# A nanobody against a PqqD family protein, one mutation at a time

The surface this nanobody covered on its target, a PqqD family protein from Carboxylicivirga, ran from a β-strand across neighbouring helices and loops. It mixed hydrophobic side chains, acidic ones and exposed backbone, and all three of the binder's complementarity-determining regions (CDRs) reached it. Every structure and binding effect described here was computed, not measured.

Target sequence: MGKQLYKKQIGFVEKNIGEEMVIVPLVGSVAQMEKVFSLNELGSFIYKNLSNEQSAEALVSLIINEFDIDDKTAMMDLEQFLEKAVNSGIIIEITN

Starting nanobody: EVKLVESGGGLVQPGGSLRLSCAASGGTIAYFTMGWYRQTPGKQRDLVADITGRGSTNYGDSVKGRFTISRDNTKNTVYLQMNSLKPEDTAVYYCARRKTGFLDFGPGPYYYWGQGTQVTVSS

This is the structural model for those sequences.
């Protein structure tokens, strides 16, 4: 976890709905509306901060500066989010 | 499962004040928009106020300047301070939390709802 970097996968469009977000994959510039993902305020915040590569430690720092939660809770929630996001293909994990 | 429990309702004279509380269990409110809605018999629930996880607030036009929504994430609780109450404010007041998870597949504009607390403003 702490040795790896994360970044948005290309090929999605984003739409903010308040502080939540919906993202939709594109195939040949065509939105695949049946494959929509919804992100709550935390998921949206993390995803927006992954336009450039970020470590888990950097993301935890961003979360605790933005939300009123302790660092243990932030790390646990971030790990859960990253696991789902990498498995769903919306975020890529960069090893080395 | 998130559970929301409202309290603080009651009978009050016009011009009076009440403070509603909504205690959440079974999940944090920290990353979610919380709201208060109200409903009179035969009508849909109307937005009274909401507050995002980061503290941004929004109010229905009829309550602006009289009601204040706030949150205490460490107590997992949302409040509605209601001042200068009018007979038109009589309703059942419901607490709500956005249900969208960190990452969900599909569209998901749902809420968890409390059971409601009655507010009655009458002479």
């Amino acid at each position: 976890m702490g040795k790896q970097l994360y970044k948005k996968q290309i090929g999605f469009v984003e739409k903010n709905i308040g502080e939540e977000m919906v993202i939709v994959p594109l195939v040949g510039s065509v939105a695949q509306m049946e494959k929509v993902f919804s992100l709550n305020e935390l998921g949206s915040f993390i995803y927006k901060n992954l336009s450039n590569e970020q470590s888990a430690e950097a993301l935890v720092s961003l979360i605790i500066n933005e939300f009123d939660i302790d660092d243990k809770t932030a790390m646990m929630d971030l790990e859960q989010f990253l696991e789902k996001a990498v498995n769903s293909g919306i975020i890529i994990e960069i090893t080395n | 499962e998130v559970k929301l429990v409202e309290s603080g309702g009651g009978l009050v004279q016009p011009g009076g004040s009440l403070r509603l509380s909504c205690a959440a269990s079974g999940g944090t409110i920290a990353y979610f928009t919380m709201g208060w809605y109200r409903q009179t018999p035969g009508k849909q629930r109307d937005l009274v106020a909401d507050i995002t996880g980061r503290g941004s607030t929004n109010y229905g036009d009829s309550v602006k300047g009289r009601f204040t929504i706030s949150r205490d994430n460490t107590k997992n609780t949302v409040y509605l301070q209601m001042n200068s109450l009018k007979p038109e404010d009589t309703a059942v007041y419901y607490c709500a939390r956005r249900k969208t998870g960190f990452l969900d597949f599909g569209p998901g504009p749902y809420y968890y709802w409390g059971q409601g607390t009655q507010v009655t403003v009458s002479s």

Residues are numbered sequentially along each chain, without an antibody numbering scheme. Each trial made one mutation in the parent sequence, meaning the best design up to that point.

## CDR1 and the target's helices

With Y31S introduced, the predicted verdict for binding was impairment. The binder's Tyr31 had rested against the target's Leu42, Phe67, Ile69 and Asp77, and had hydrogen-bonded to Asp77. The serine variant could not be placed reliably on the target. Serine kept a hydroxyl but was probably too short to span this patch.

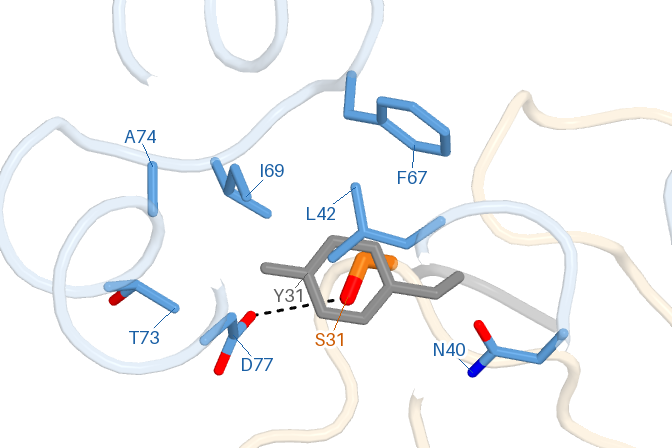
Y31S, with the old side chain in gray, the new one in orange and target residues, including Leu42, Phe67, Ile69 and Asp77, in blue. Dashes in these pictures mark polar contacts in a single prediction; only those that persist from model to model count as bonds in the text.

Swapping in Y31R left a weaker predicted binder, again with no dependable model of the complex. Arginine could in principle have paired with the target's Asp77, but a flexible, charged chain was likely a poor replacement for a ring among hydrophobic neighbours. Tyr31 stayed.

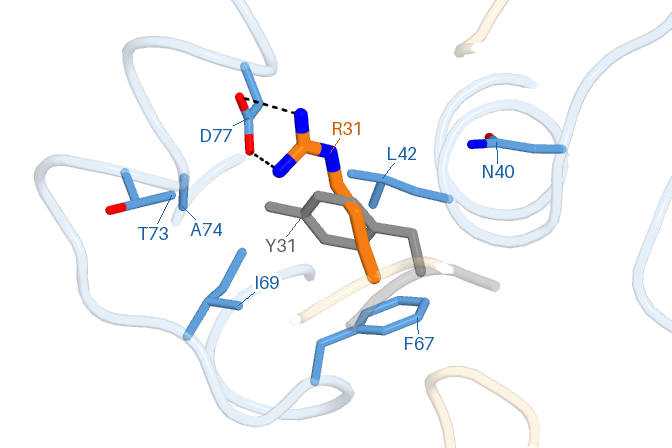
Y31R beside target residues including Leu42, Phe67, Ile69 and Asp77.

## CDR3 along the target's strand

Next to the parent sequence, the F105E variant was predicted to bind better. The binder's Phe105 had touched the target's Lys35 and Phe37, whereas glutamate touched only Phe37. No new salt bridge appeared, so the contacts did not explain the gain, though a charged side chain may have suited a partly exposed position. F105E was carried forward.

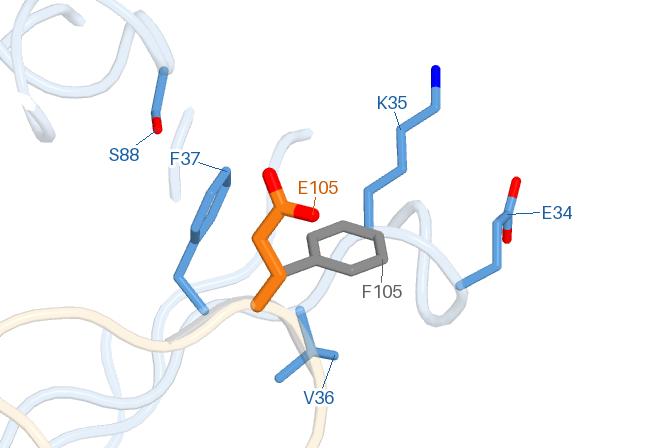
F105E with the target's Glu34, Lys35, Val36, Phe37 and Ser88.

When G101T was introduced, the computed verdict was severe impairment. The binder's Gly101 had hydrogen-bonded through its backbone to the target's Asn40, including a link from main chain to main chain. The threonine variant found no convincing bound arrangement, perhaps because so close an approach left little room for a branched side chain.

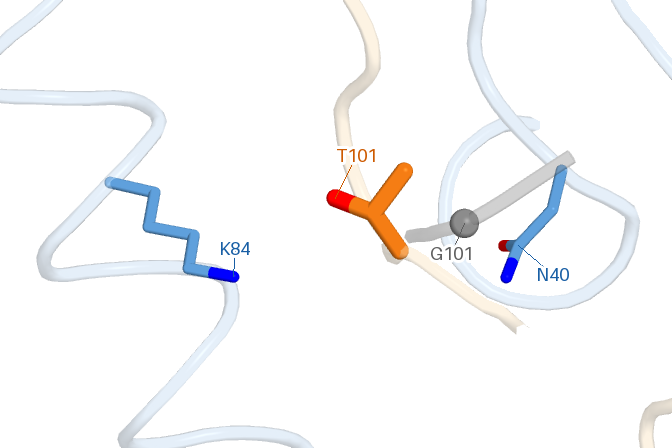
G101T with the target's Asn40 and Lys84.

## CDR2 and an acidic loop

With T52S swapped in, the nanobody ended up a weaker binder in the prediction. Its Thr52 had touched and hydrogen-bonded to the target's Glu19, and serine did both too. The contacts therefore left the loss unexplained, although threonine's extra methyl group may have helped hold the hydroxyl in position.

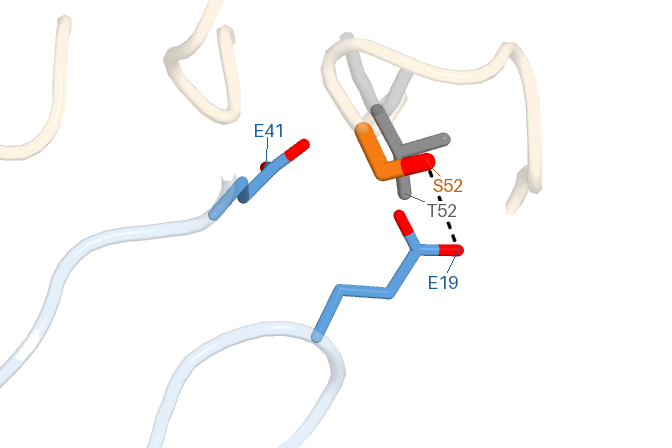
T52S with the target's Glu19 and Glu41.

## CDR3's hydrophobic and charged contacts

Compared with the parent sequence, the L103M variant was expected to bind worse. The binder's Leu103 had nestled among the target's Phe37, Leu39, Phe81, Lys84, Ala85 and Ile90, with a backbone hydrogen bond to Lys84. Methionine kept all of these contacts, so they did not account for the difference. Compact, branched leucine may have fitted this largely hydrophobic pocket while giving up less freedom of movement.

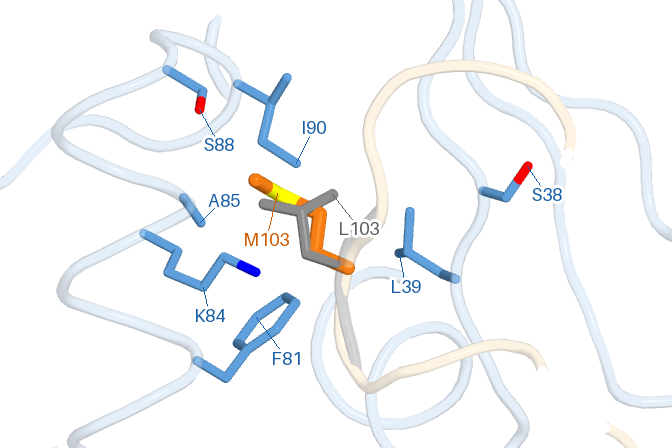
L103M among target residues including Leu39, Phe81, Lys84, Ala85 and Ile90.

Introducing F102W brought a large impairment in predicted binding. In the parent sequence, Phe102 lay against Leu42, Asp77 and Phe81 on the target's helices. The tryptophan variant gave no trustworthy complex, which suggested that its larger double ring was hard to accommodate.

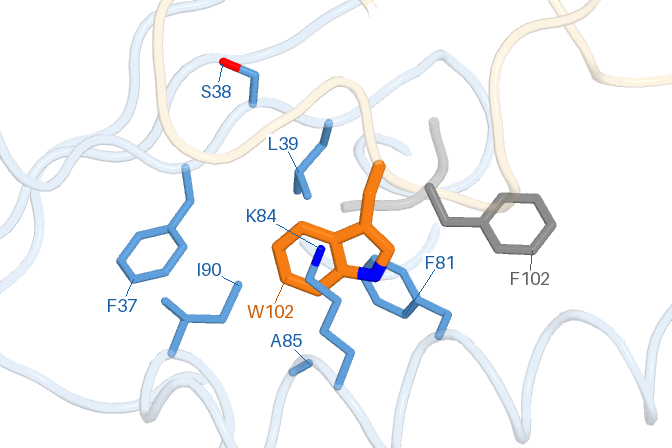
F102W with target residues including Phe37, Leu39, Phe81 and Lys84.

Swapping in R98K produced a much weaker predicted binder. The binder's Arg98 had formed a salt bridge with the target's Glu20, and with lysine the binding mode became uncertain. Positive charge alone seemed insufficient: arginine's flat guanidinium group offers a reach and hydrogen-bonding geometry that lysine's amine cannot copy.

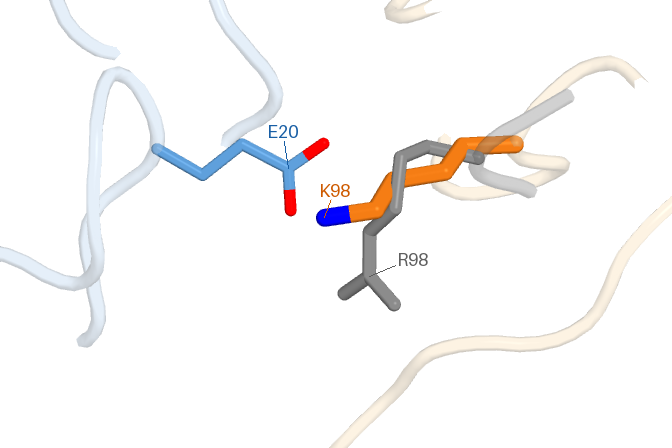
R98K with the target's Glu20.

## CDR1 and CDR3 around the target's Leu42

Next to the parent sequence, the Y31N variant bound far worse in the computation. No reliable placement emerged to show what became of Tyr31's contacts. Asparagine can donate a hydrogen bond, but it probably lacked the length and surface to reach the target's Asp77 while covering Leu42, Phe67 and Ile69.

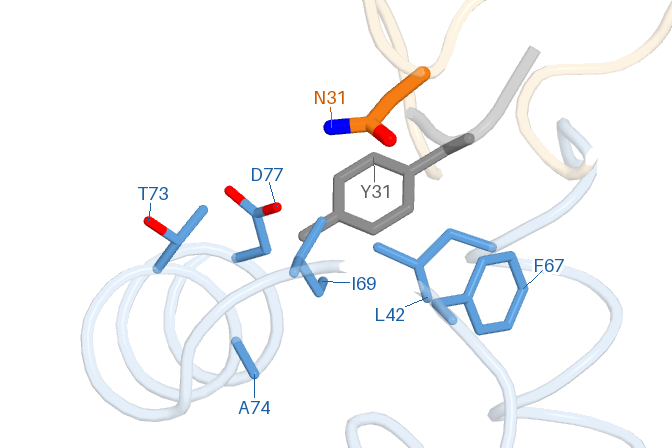
Y31N with target residues including Leu42, Phe67, Ile69 and Asp77.

With Y31H introduced, the predicted verdict was strong impairment, and the complex was again uncertain. Histidine retained an aromatic ring, but a smaller and more polar one. Taken with serine, arginine and asparagine, it suggested that this site favored tyrosine's combination of a broad ring and a hydroxyl at the far end.

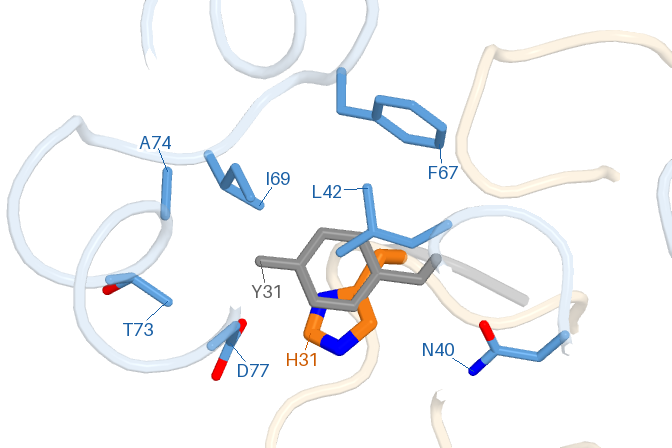
Y31H near target residues including Leu42, Phe67, Ile69 and Asp77.

Once G101L was swapped in, the design became a far weaker predicted binder. It could not be positioned with confidence, leaving the backbone bonds from Gly101 to the target's Asn40 in doubt. Polar threonine and nonpolar leucine had now fared alike, pointing to a need for glycine's small size or its unusual backbone freedom.

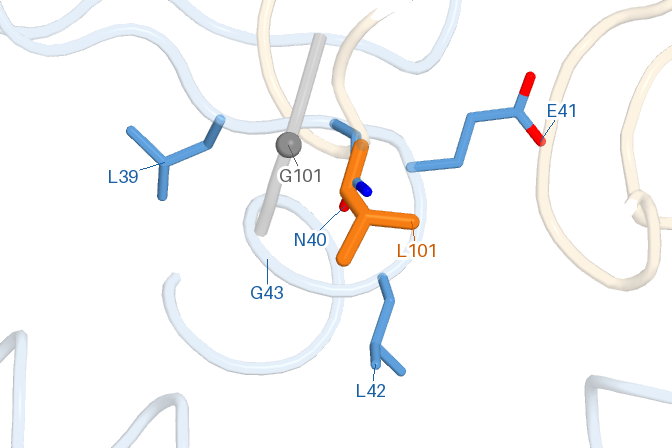
The G101L variant laid onto the parent's pose, with the target's Leu39, Asn40, Glu41, Leu42 and Gly43.

Beside the parent sequence, the F102T variant was predicted to bind about equally well. Threonine kept contact with the target's Leu42 and Phe81 but lost Asp77, while the binder's Pro107 gained a contact with the target's Val36. A ring thus seemed dispensable at position 102, possibly because the loop adjusted elsewhere. With no clear gain, Phe102 stayed.

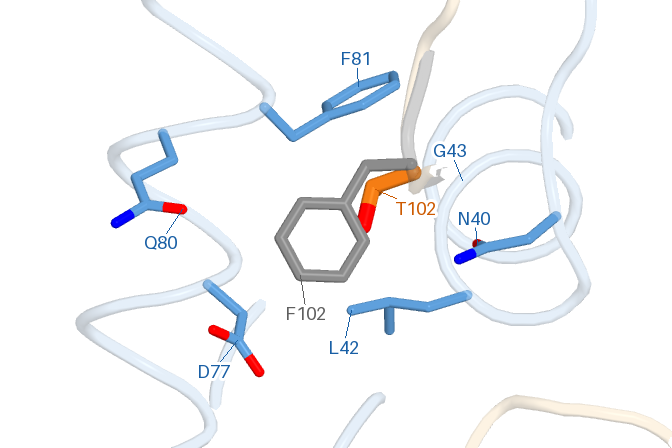
F102T with target residues including Leu42, Asp77, Gln80 and Phe81.

## The target's Glu20 and Asn40

When R98Y was introduced, modelled binding was heavily impaired. Tyrosine could not reproduce the salt bridge between the binder's Arg98 and the target's Glu20, and no credible bound structure resulted. Together with the lysine trial, this implied that both the charge and the shape of arginine mattered.

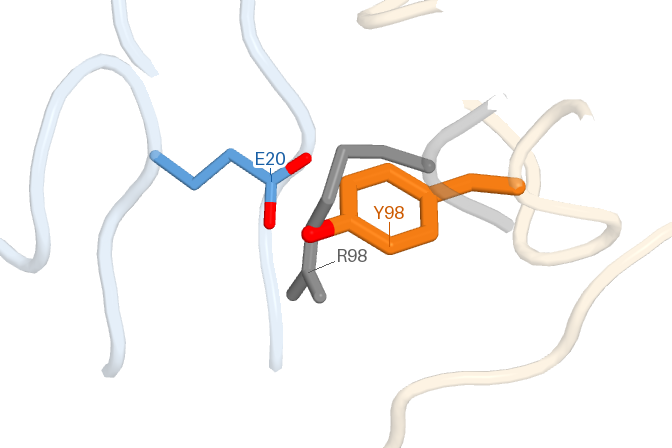
R98Y with the target's Glu20.

Swapping F32K into CDR1 gave a design expected to bind much more weakly. The binder's Phe32 had leaned on the target's Asn40, and the lysine variant had no well-defined position on the target. That modest contact hardly explained so large a loss, so the ring may also have supported the binder's own loops.

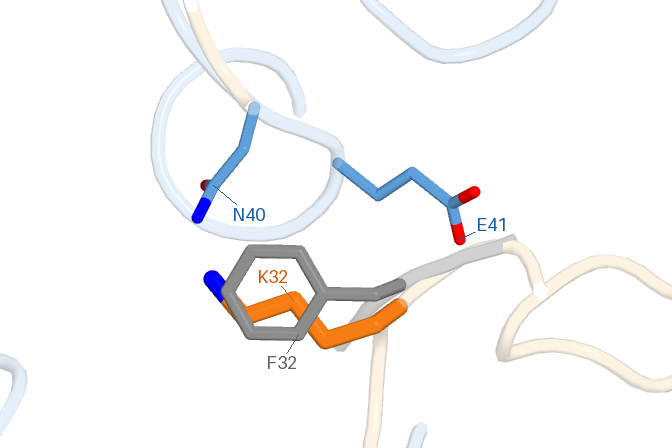
The F32K variant laid onto the parent's pose, with the target's Asn40 and Glu41.

## The returning arm of CDR3

Relative to the parent sequence, the Y110E variant was computed to bind better. Neither tyrosine nor glutamate at this binder position made lasting contact with the target, so the contacts offered no explanation. An indirect effect on the shape or solvation of CDR3 was possible. Y110E joined F105E in the parent sequence.

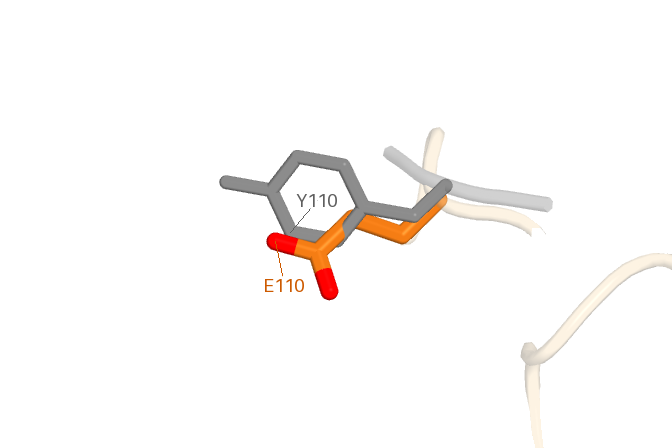
Y110E, with no target residue close enough to be drawn.

With P109G introduced, the predicted verdict was a large improvement. Neither proline nor glycine here touched the target consistently, but nearby bonding changed. The binder's Gly106 gained a hydrogen bond between its backbone and that of the target's Ser38, while the binder's Gly108 lost its backbone bond to Ser38. Removing proline's rigid ring may have let the loop lie more comfortably along the strand. P109G was carried forward.

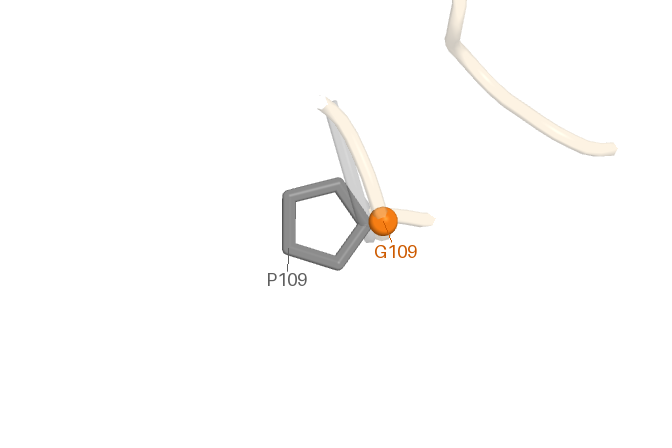
P109G, with no target residue near enough to appear.

## CDR1 at the target's Glu41

Swapping in T33R left the nanobody a weaker predicted binder. Its Thr33 had hydrogen-bonded to the target's Glu41 through both backbone and side chain. Arginine kept only the backbone bond and formed no salt bridge, despite its complementary charge. Threonine's short side chain was probably better matched to so close a partner, and it stayed.

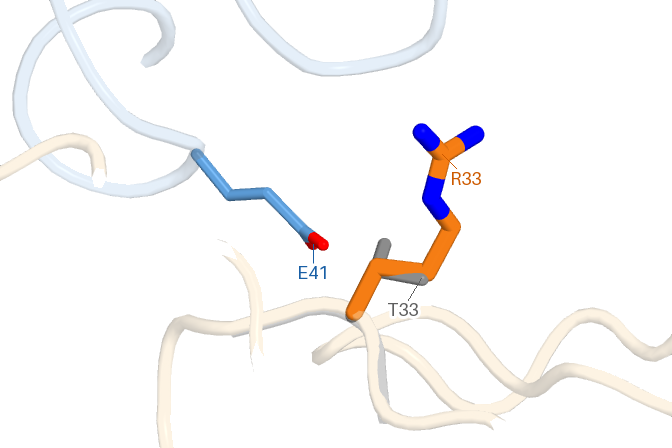
T33R with the target's Glu41.

## The interface as a whole

The best design of the series carried F105E, P109G and Y110E, all in CDR3. It was predicted to bind far better than the starting nanobody, and its interface was modelled with confidence.

Final nanobody: EVKLVESGGGLVQPGGSLRLSCAASGGTIAYFTMGWYRQTPGKQRDLVADITGRGSTNYGDSVKGRFTISRDNTKNTVYLQMNSLKPEDTAVYYCARRKTGFLDEGPGGEYYWGQGTQVTVSS

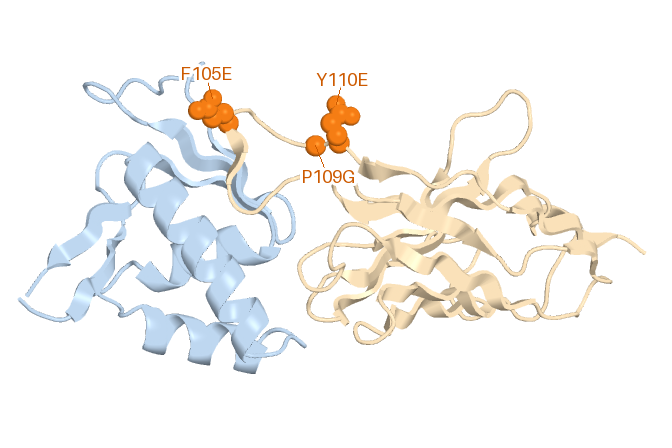
The whole final complex, with the target in pale blue, the binder in pale orange and the side chains that differ from the start as orange spheres.

For this target, the predictions favored a binder that laid its CDR3 backbone along the target's Val36 to Asn40, with glycine at position 101 and leucine at 103 filling the adjacent pocket. They favored Tyr31 against the target's Leu42, Phe67, Ile69 and Asp77, and Phe32 beside its Asn40. The acidic residues had specific partners: the binder's Arg98 for Glu20, Thr33 for Glu41 and Thr52 for Glu19. Position 102 accepted phenylalanine or threonine, and further along CDR3 the preference was for glutamate at 105 and 110 and glycine at 109.

The changes to avoid, by these predictions, were adding a side chain at 101, enlarging the ring at 102, and placing a positive charge at 31, 32 or 33 merely because the target had acidic residues nearby. Even the conservative mutations R98K, L103M and T52S lowered predicted binding, suggesting that this surface called for a matching shape as well as matching chemistry.